User: A methionine sits on a loop of the target, a HIT domain-containing protein, right beside an isoleucine. How does this 94-residue minibinder meet that patch?

Target sequence: MDNCVFCKIIKGDIPSYKVYEDDAVCVFLDIMPVNKGHILVVPKTHHENIFTTPEEILGKIIAAVKKITPAVLKAAKAEGFNLLLNNGIASGQIVEHLHFHIIPRFHNDRLKLWEGGAYEPGEAEEIQMAIRNNIGESKAN

Starting binder: GRRERIMAGTRKQGAAAEKLQRFLRARPYLEPFHDLVDDLVQDLADLYDETEAAPPGELDRLEAKYNVLARRVRLYKPLAKRADEVEQERRRRQ

Predicted structure:
Amino acid sequence: MDNCVFCKIIKGDIPSYKVYEDDAVCVFLDIMPVNKGHILVVPKTHHENIFTTPEEILGKIIAAVKKITPAVLKAAKAEGFNLLLNNGIASGQIVEHLHFHIIPRFHNDRLKLWEGGAYEPGEAEEIQMAIRNNIGESKAN
Amino acid sequence: GRRERIMAGTRKQGAAAEKLQRFLRARPYLEPFHDLVDDLVQDLADLYDETEAAPPGELDRLEAKYNVLARRVRLYKPLAKRADEVEQERRRRQ
């Protein structure tokens, strides 16, 4: 919280192009947009990632996304959008303050979806069971 | 090799962060950026030293950290530039 660029933006210490604000969230343009109209939806309270963010706050963020996205798509003349959340260094999270990206999308906009792969025989079943077991173990602890 | 590329990139980003730091320190009204960029300069210096000393198995993690810090340099620069422009505009109106 003390040294967070998004906290400073929310407080007004660093200027931004804010497009929406309520008691729980602040929404502003990404200053390095992937596509025009690229928006960040950010909780006003500092939480680093999805695991450290209260469920109530996550709900208010998703409600705000649903509310504002039609206006974003209309302004950008976009045909669709991605909703993206990066958690941790491996995913490319740059700022350690939870922020969802709304990225307007256009036919042939040169952005590619991640390529998918395939499981080896039996691998999907092993992973399925491992996940189920870990969910159960987490509840027991 | 890969270690040398991470270190070279880190040194380049460190120089860019230090340049931004000097820009900011000459402008007291940009104080909200001072601690952000001071930390960034220190983090890049630490990453350089850590990468120099790291065993090969740590290079994936260190490269991921480099990518994050490099993008912070790229993020803070236009934010600071915009904040400077806003303040210059405010002063012209007064």

Expert: The binder's helix 3 runs across that pair, the target's Met32 and Ile31, and also reaches target Pro15, Tyr17 and Ile94. Helix 2 lies against the target's N-terminal stretch, from Asn3 to Ile14. All structures and binding effects here are model predictions, not experimental findings. Each round mutates the parent sequence, meaning the best binder so far.

User: What does D35Q do in helix 2?

Expert: Predicted binding is about the same, so the parent sequence stays. Binder Asp35 makes a backbone hydrogen bond with target Asn3, whereas glutamine simply rests against that residue. The bond appears dispensable.

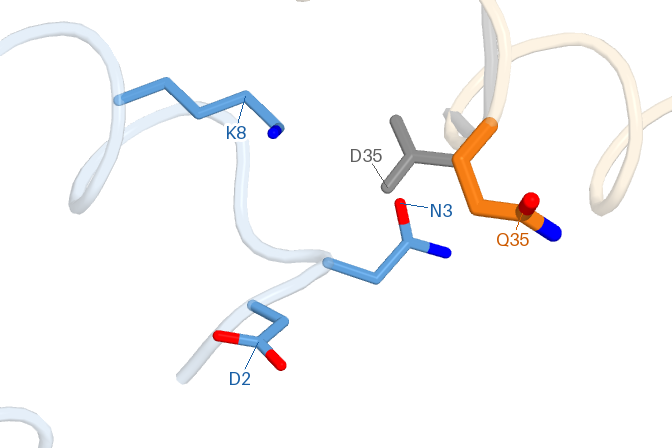
D35Q near target Asp2, Asn3 and Lys8, with the old side chain gray, the new one orange and target residues blue. The close-ups each come from a single predicted structure, whose polar contacts are dashed; a bond that most other predictions lack is treated as absent in the text.

User: And R71K, in helix 3?

Expert: The model sees no real difference, and Arg71 stays. Both side chains lie against target Ile94, probably through the nonpolar stems they share.

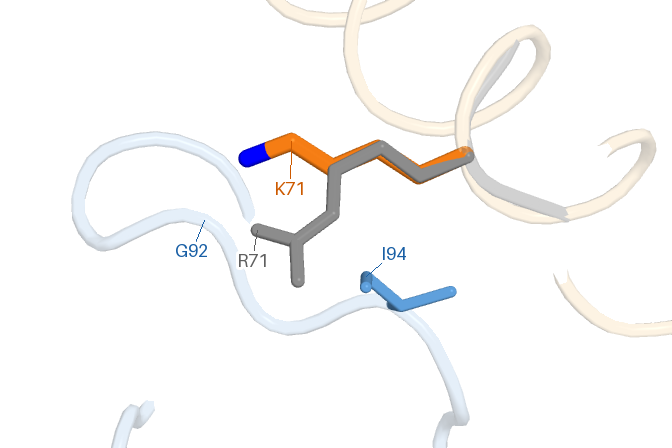
R71K with target Gly92 and Ile94.

User: What about P32W/K65I/V68S/R82W together?

Expert: This variant is far less likely to bind, by the model, and is dropped. In the parent sequence, Pro32 meets target Lys8 and Asp13, Lys65 grazes target Ile89, Val68 packs against it, and Arg82 hydrogen-bonds to target Tyr17. The variant has no reliable placement, so its contacts cannot show which mutation is responsible.

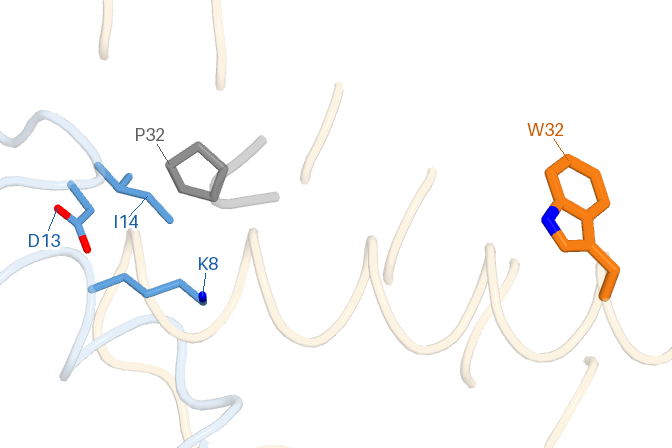
P32W by target Lys8, Asp13 and Ile14, with the variant laid onto the parent sequence's pose.

User: How does A83E fare, late in helix 3?

Expert: It brings a large predicted loss, so Ala83 stays. Glutamate touches target Pro15 as alanine does, but binder Val86 loses its contact with that proline. A longer, charged side chain plausibly crowds a close, nonpolar fit.

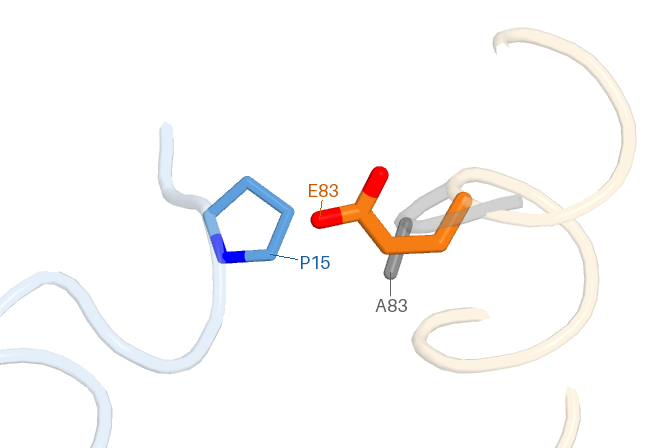
A83E with target Pro15.

User: What happens with L75W, midway along that helix?

Expert: Expected affinity hardly moves, and Leu75 stays. The leucine packs against target Met32. Tryptophan keeps that contact, reaches target Val5, Phe6 and Ile31, and hydrogen-bonds to target Asp30. Meanwhile binder Leu79 shifts from target Ile31 to Ile14. There seems to be room for a large ring, but the added contacts bring no net benefit.

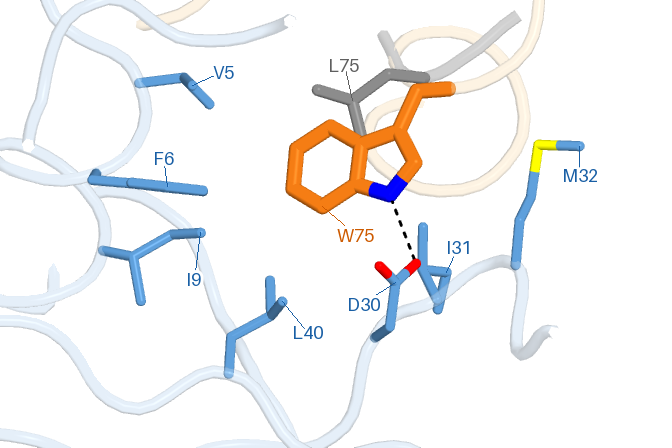
L75W among target Val5, Phe6, Ile9, Asp30, Ile31, Met32 and Leu40.

User: And L79N, one turn further on?

Expert: That is expected to reduce affinity sharply and is not kept. Asparagine still touches target Ile31, which binder Arg82 now also reaches. The likely problem is chemistry: an amide pressed against isoleucine gives up water without finding a hydrogen-bond partner, whereas leucine buries favorably.

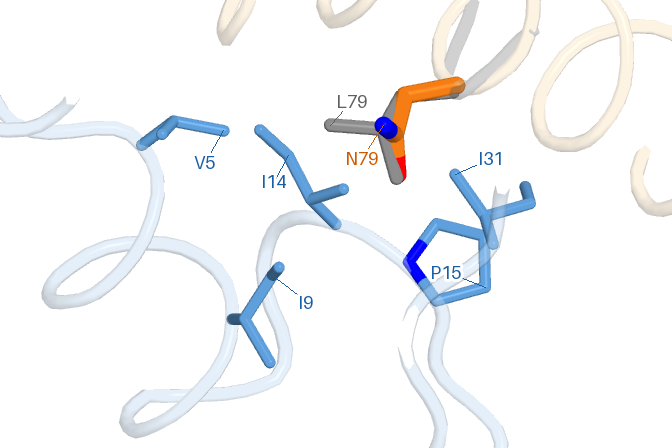
L79N with target Val5, Ile9, Ile14, Pro15 and Ile31.

User: What comes of P32N/A64W/Y76W/V86F?

Expert: The result is a much poorer predicted binder, and it is set aside. Besides replacing Pro32, it enlarges Ala64, which skims target Ile89, along with Tyr76 on target Val5 and Val86 on target Pro15. Crowding is conceivable, but the model cannot place this variant with confidence, and no single mutation can be blamed.

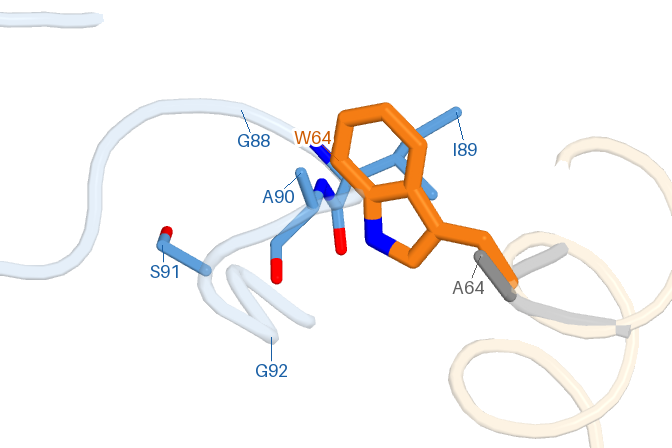
A64W by target Gly88, Ile89, Ala90, Ser91 and Gly92, with the variant laid onto the parent sequence's pose.

User: What does L75H do?

Expert: It makes the design less likely to bind, by the model, so leucine remains. Histidine touches target Phe6 but lets go of Met32. Leucine and tryptophan both hold that methionine, which suggests this position needs a hydrophobic side chain that covers it.

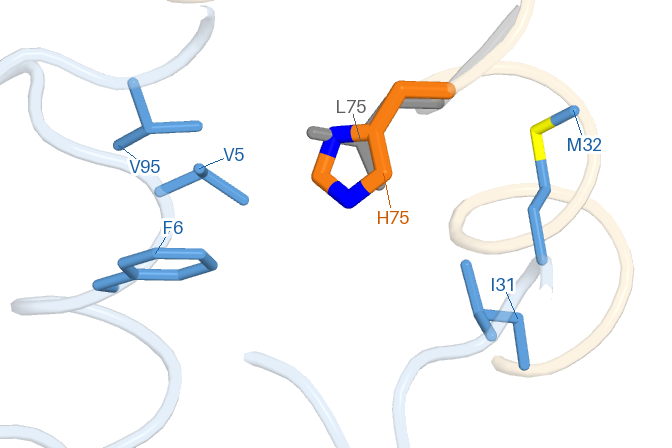
L75H with target Val5, Phe6, Ile31, Met32 and Val95.

User: How about R72K, also in helix 3?

Expert: The prediction is essentially level, and Arg72 stays. The arginine hydrogen-bonds to the backbone of target Ile94 and forms a salt bridge with target Glu96. Lysine only packs against Ile94, so neither polar link looks essential.

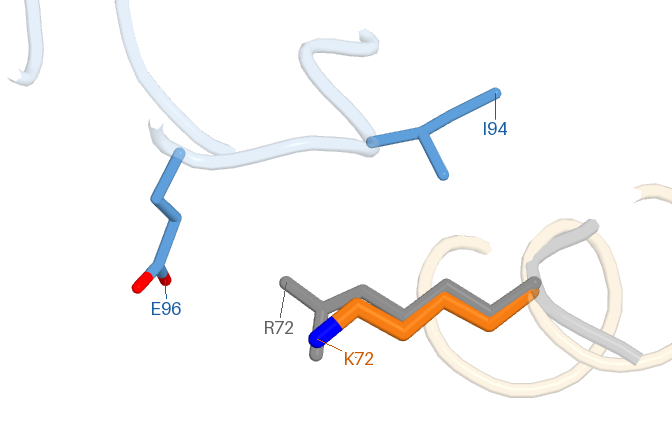
R72K with target Ile94 and Glu96.

User: And P78G, in the same helix?

Expert: This is a predicted gain, and it becomes the parent sequence. Proline packs against target Ile31, which glycine only brushes. Elsewhere, binder Val68 gains target Gly92 and Gln93, and binder Leu79 gains target Ile9, although the salt bridge to target Glu96 goes. Proline lacks the backbone NH that a helix uses for hydrogen bonding, so removing it may let helix 3 settle better against the target.

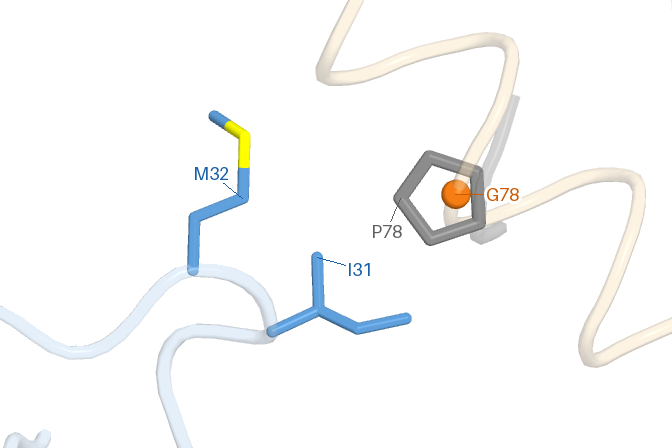
P78G with target Ile31 and Met32.

User: What does L24V/G78L/D84H/E89A do on that background?

Expert: It is expected to enhance affinity, and all four mutations enter the parent sequence. Where glycine offers almost nothing, Leu78 packs against target Ile31 and Met32, and leucine also suits a helix better. Binder Pro32 picks up target Ile14, while binder Arg82 loses its hydrogen bond to target Tyr17. Val24 in helix 1, and His84 and Ala89 in helix 3, make no lasting target contact, just like the residues they replace. Leu78 is a plausible contributor, but its share cannot be separated from theirs.

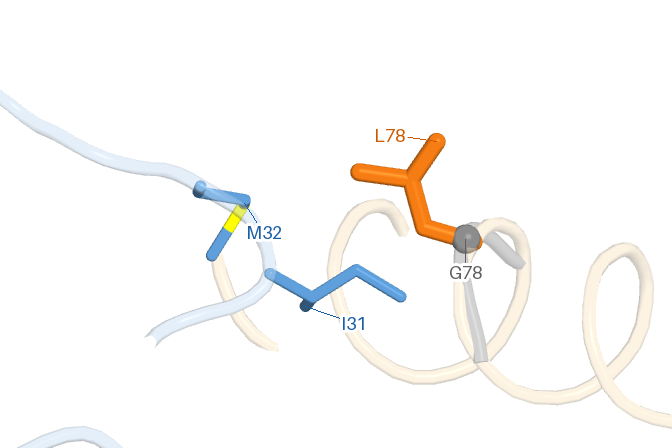
G78L with target Ile31 and Met32.

User: What about P32Y/K65E/L78M/A83T?

Expert: The model predicts a large loss, so the parent sequence stands. Binder Tyr32 touches target Lys8 and Asp13 but lacks proline's backbone hydrogen bond to Lys8 and its contact with target Ile14. Binder Glu65 packs against target Ile89, Met78 and Thr83 keep their predecessors' partners, and Arg82 leaves target Ile31. The changes at binder positions 32 and 83 are suspects, though neither is isolated.

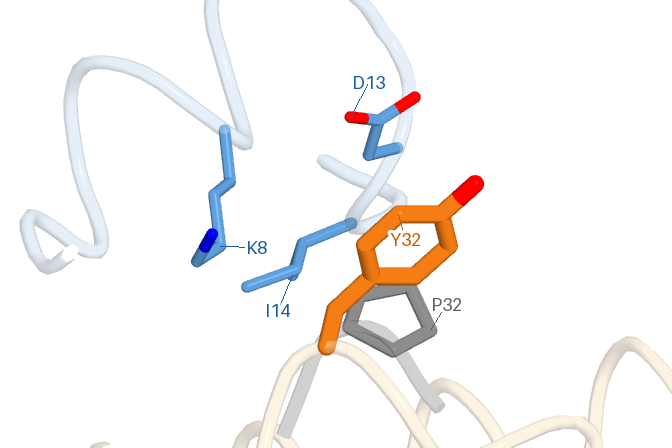
P32Y with target Lys8, Asp13 and Ile14.

User: And P32M/F33I/A64N/Y76H?

Expert: By the model, it is much less likely to bind, and it is discarded. Binder Met32 loses target Ile14, although Ile33 still touches it and Asn64 still skims target Ile89. Binder His76 gives up tyrosine's contact with target Val5. Binder Asp35 and Arg72 also lose their backbone hydrogen bonds with the target. Thinner hydrophobic coverage may be the cause, but the mutations share the result.

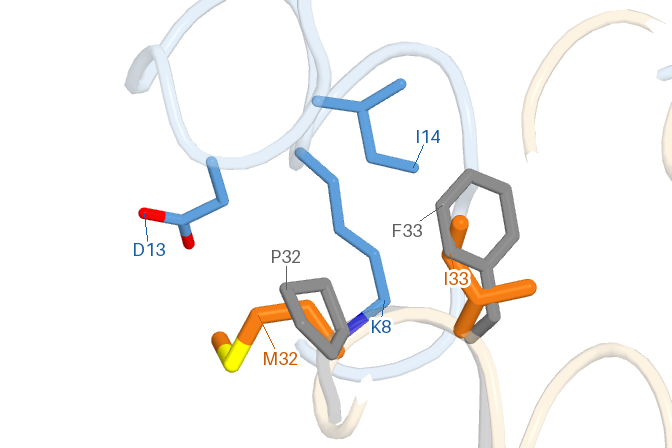
P32M and F33I with target Lys8, Asp13 and Ile14.

User: How does D35T/R72I/R74W/L79D turn out?

Expert: Predicted affinity falls steeply, and none of it is kept. Binder Thr35 adds a hydrogen bond to target Asn3, Ile72 packs against target Ile94 without arginine's hydrogen bond, and Trp74 stays on target Met32. Binder Asp79 retains target Ile14 but loses Ile9 and Ile31. A charge among isoleucines is probably costly, echoing L79N, though the other mutations may contribute.

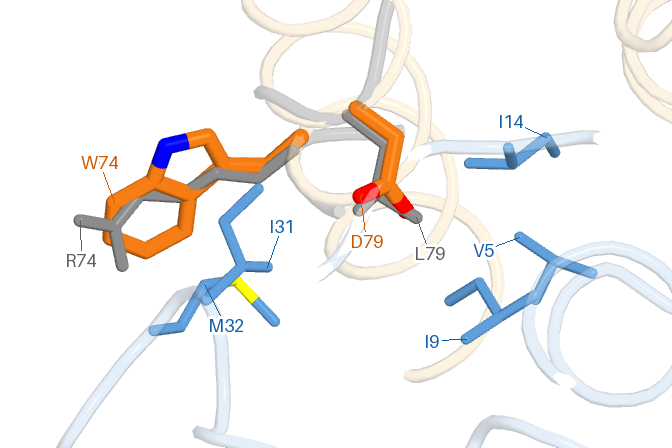
L79D and R74W with target Val5, Ile9, Ile14, Ile31 and Met32.

User: What of L36E/V68P/R72E/V86L?

Expert: It is a far poorer predicted binder and is not adopted. Binder Leu36 spans target Asn3, Cys4, Val5 and Lys8. Glutamate there hydrogen-bonds to the Cys4 backbone but abandons Val5 and Lys8. Binder Pro68 loses target Gly92 and Gln93, Glu72 scarcely reaches target Ile94, and Leu86 stays on target Pro15. Lost packing and a proline inside helix 3 could both matter.

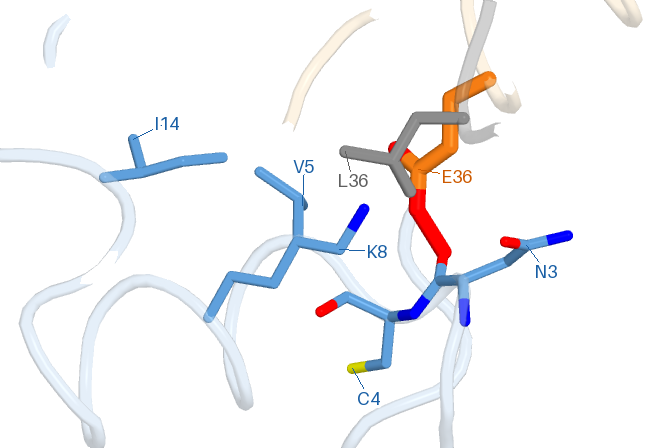
L36E with target Asn3, Cys4, Val5, Lys8 and Ile14.

User: What does P55S do, in a binder loop?

Expert: Predicted binding is practically unchanged, and Pro55 stays. Neither residue makes a steady target contact, consistent with a position outside the interface.

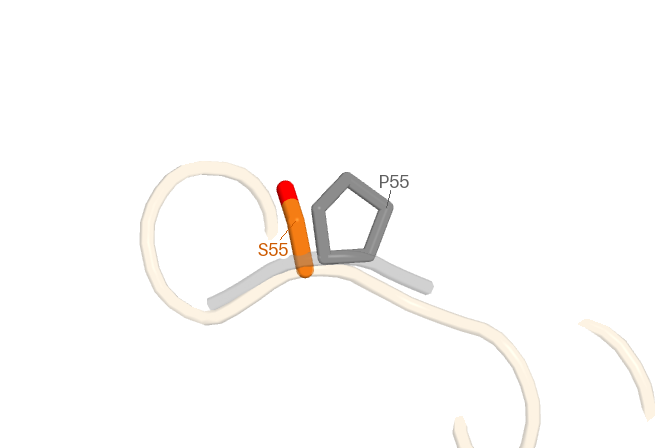
P55S, with no target residue close enough to draw.

User: And D39N, in helix 2?

Expert: There is no clear predicted gain or loss, so Asp39 remains. Aspartate hydrogen-bonds to target Asn3, while asparagine only grazes it, and binder Asp35 loses its bond there too. These bonds may add little because water can replace them.

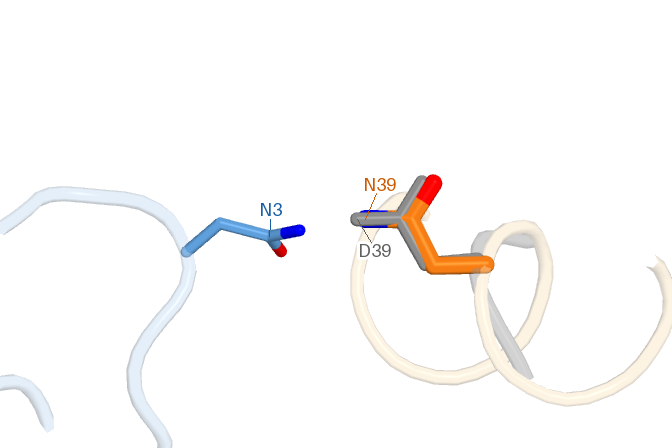
D39N with target Asn3.

User: What about D39E?

Expert: It is about as likely to bind, by the model, and the parent sequence stays. The longer glutamate preserves the hydrogen bond to target Asn3. Keeping or losing that bond evidently makes little predicted difference.

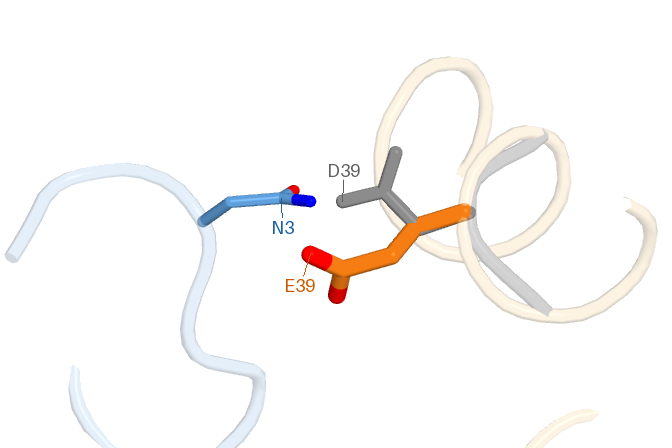
D39E with target Asn3.

User: Which design is best overall?

Expert: The one carrying L24V/P78L/D84H/E89A, with position 78 reached by way of glycine. It is a far better predicted binder than the start, and the model is confident in its interface.

Final binder: GRRERIMAGTRKQGAAAEKLQRFVRARPYLEPFHDLVDDLVQDLADLYDETEAAPPGELDRLEAKYNVLARRVRLYKLLAKRAHEVEQARRRRQ

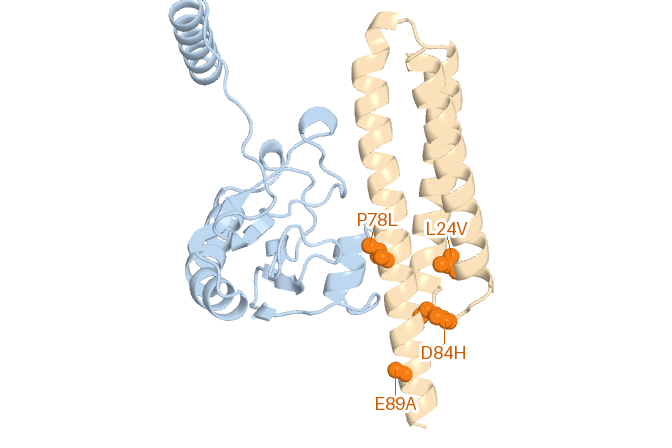
The whole final complex, with the target pale blue, the binder pale orange and side chains that differ from the start as orange spheres.

User: What does this target want from a binder?

Expert: The predictions favor a hydrophobic face on helix 3, with binder Leu75, Leu78 and Leu79 covering target Met32, Ile31, Ile9 and Ile14. Position 75 accepts tryptophan but does worse with histidine, and position 79 should stay nonpolar. Position 78 does better without proline, and the best design has leucine there. Against target Pro15, small alanine at binder position 83 is strongly preferred to glutamate.

Binder Pro32, Phe33, Leu36 and Tyr76 cover the target's N-terminal stretch, Val68 meets target Ile89, and Arg82 and Val86 meet target Tyr17 and Pro15. These are sensible to keep, although they are only changed in groups. Binder positions 35, 39, 71 and 72 tolerate conservative polar swaps. Above all, the predictions favor keeping charged or polar groups off the hydrophobic patch, and added contacts alone do not promise a gain.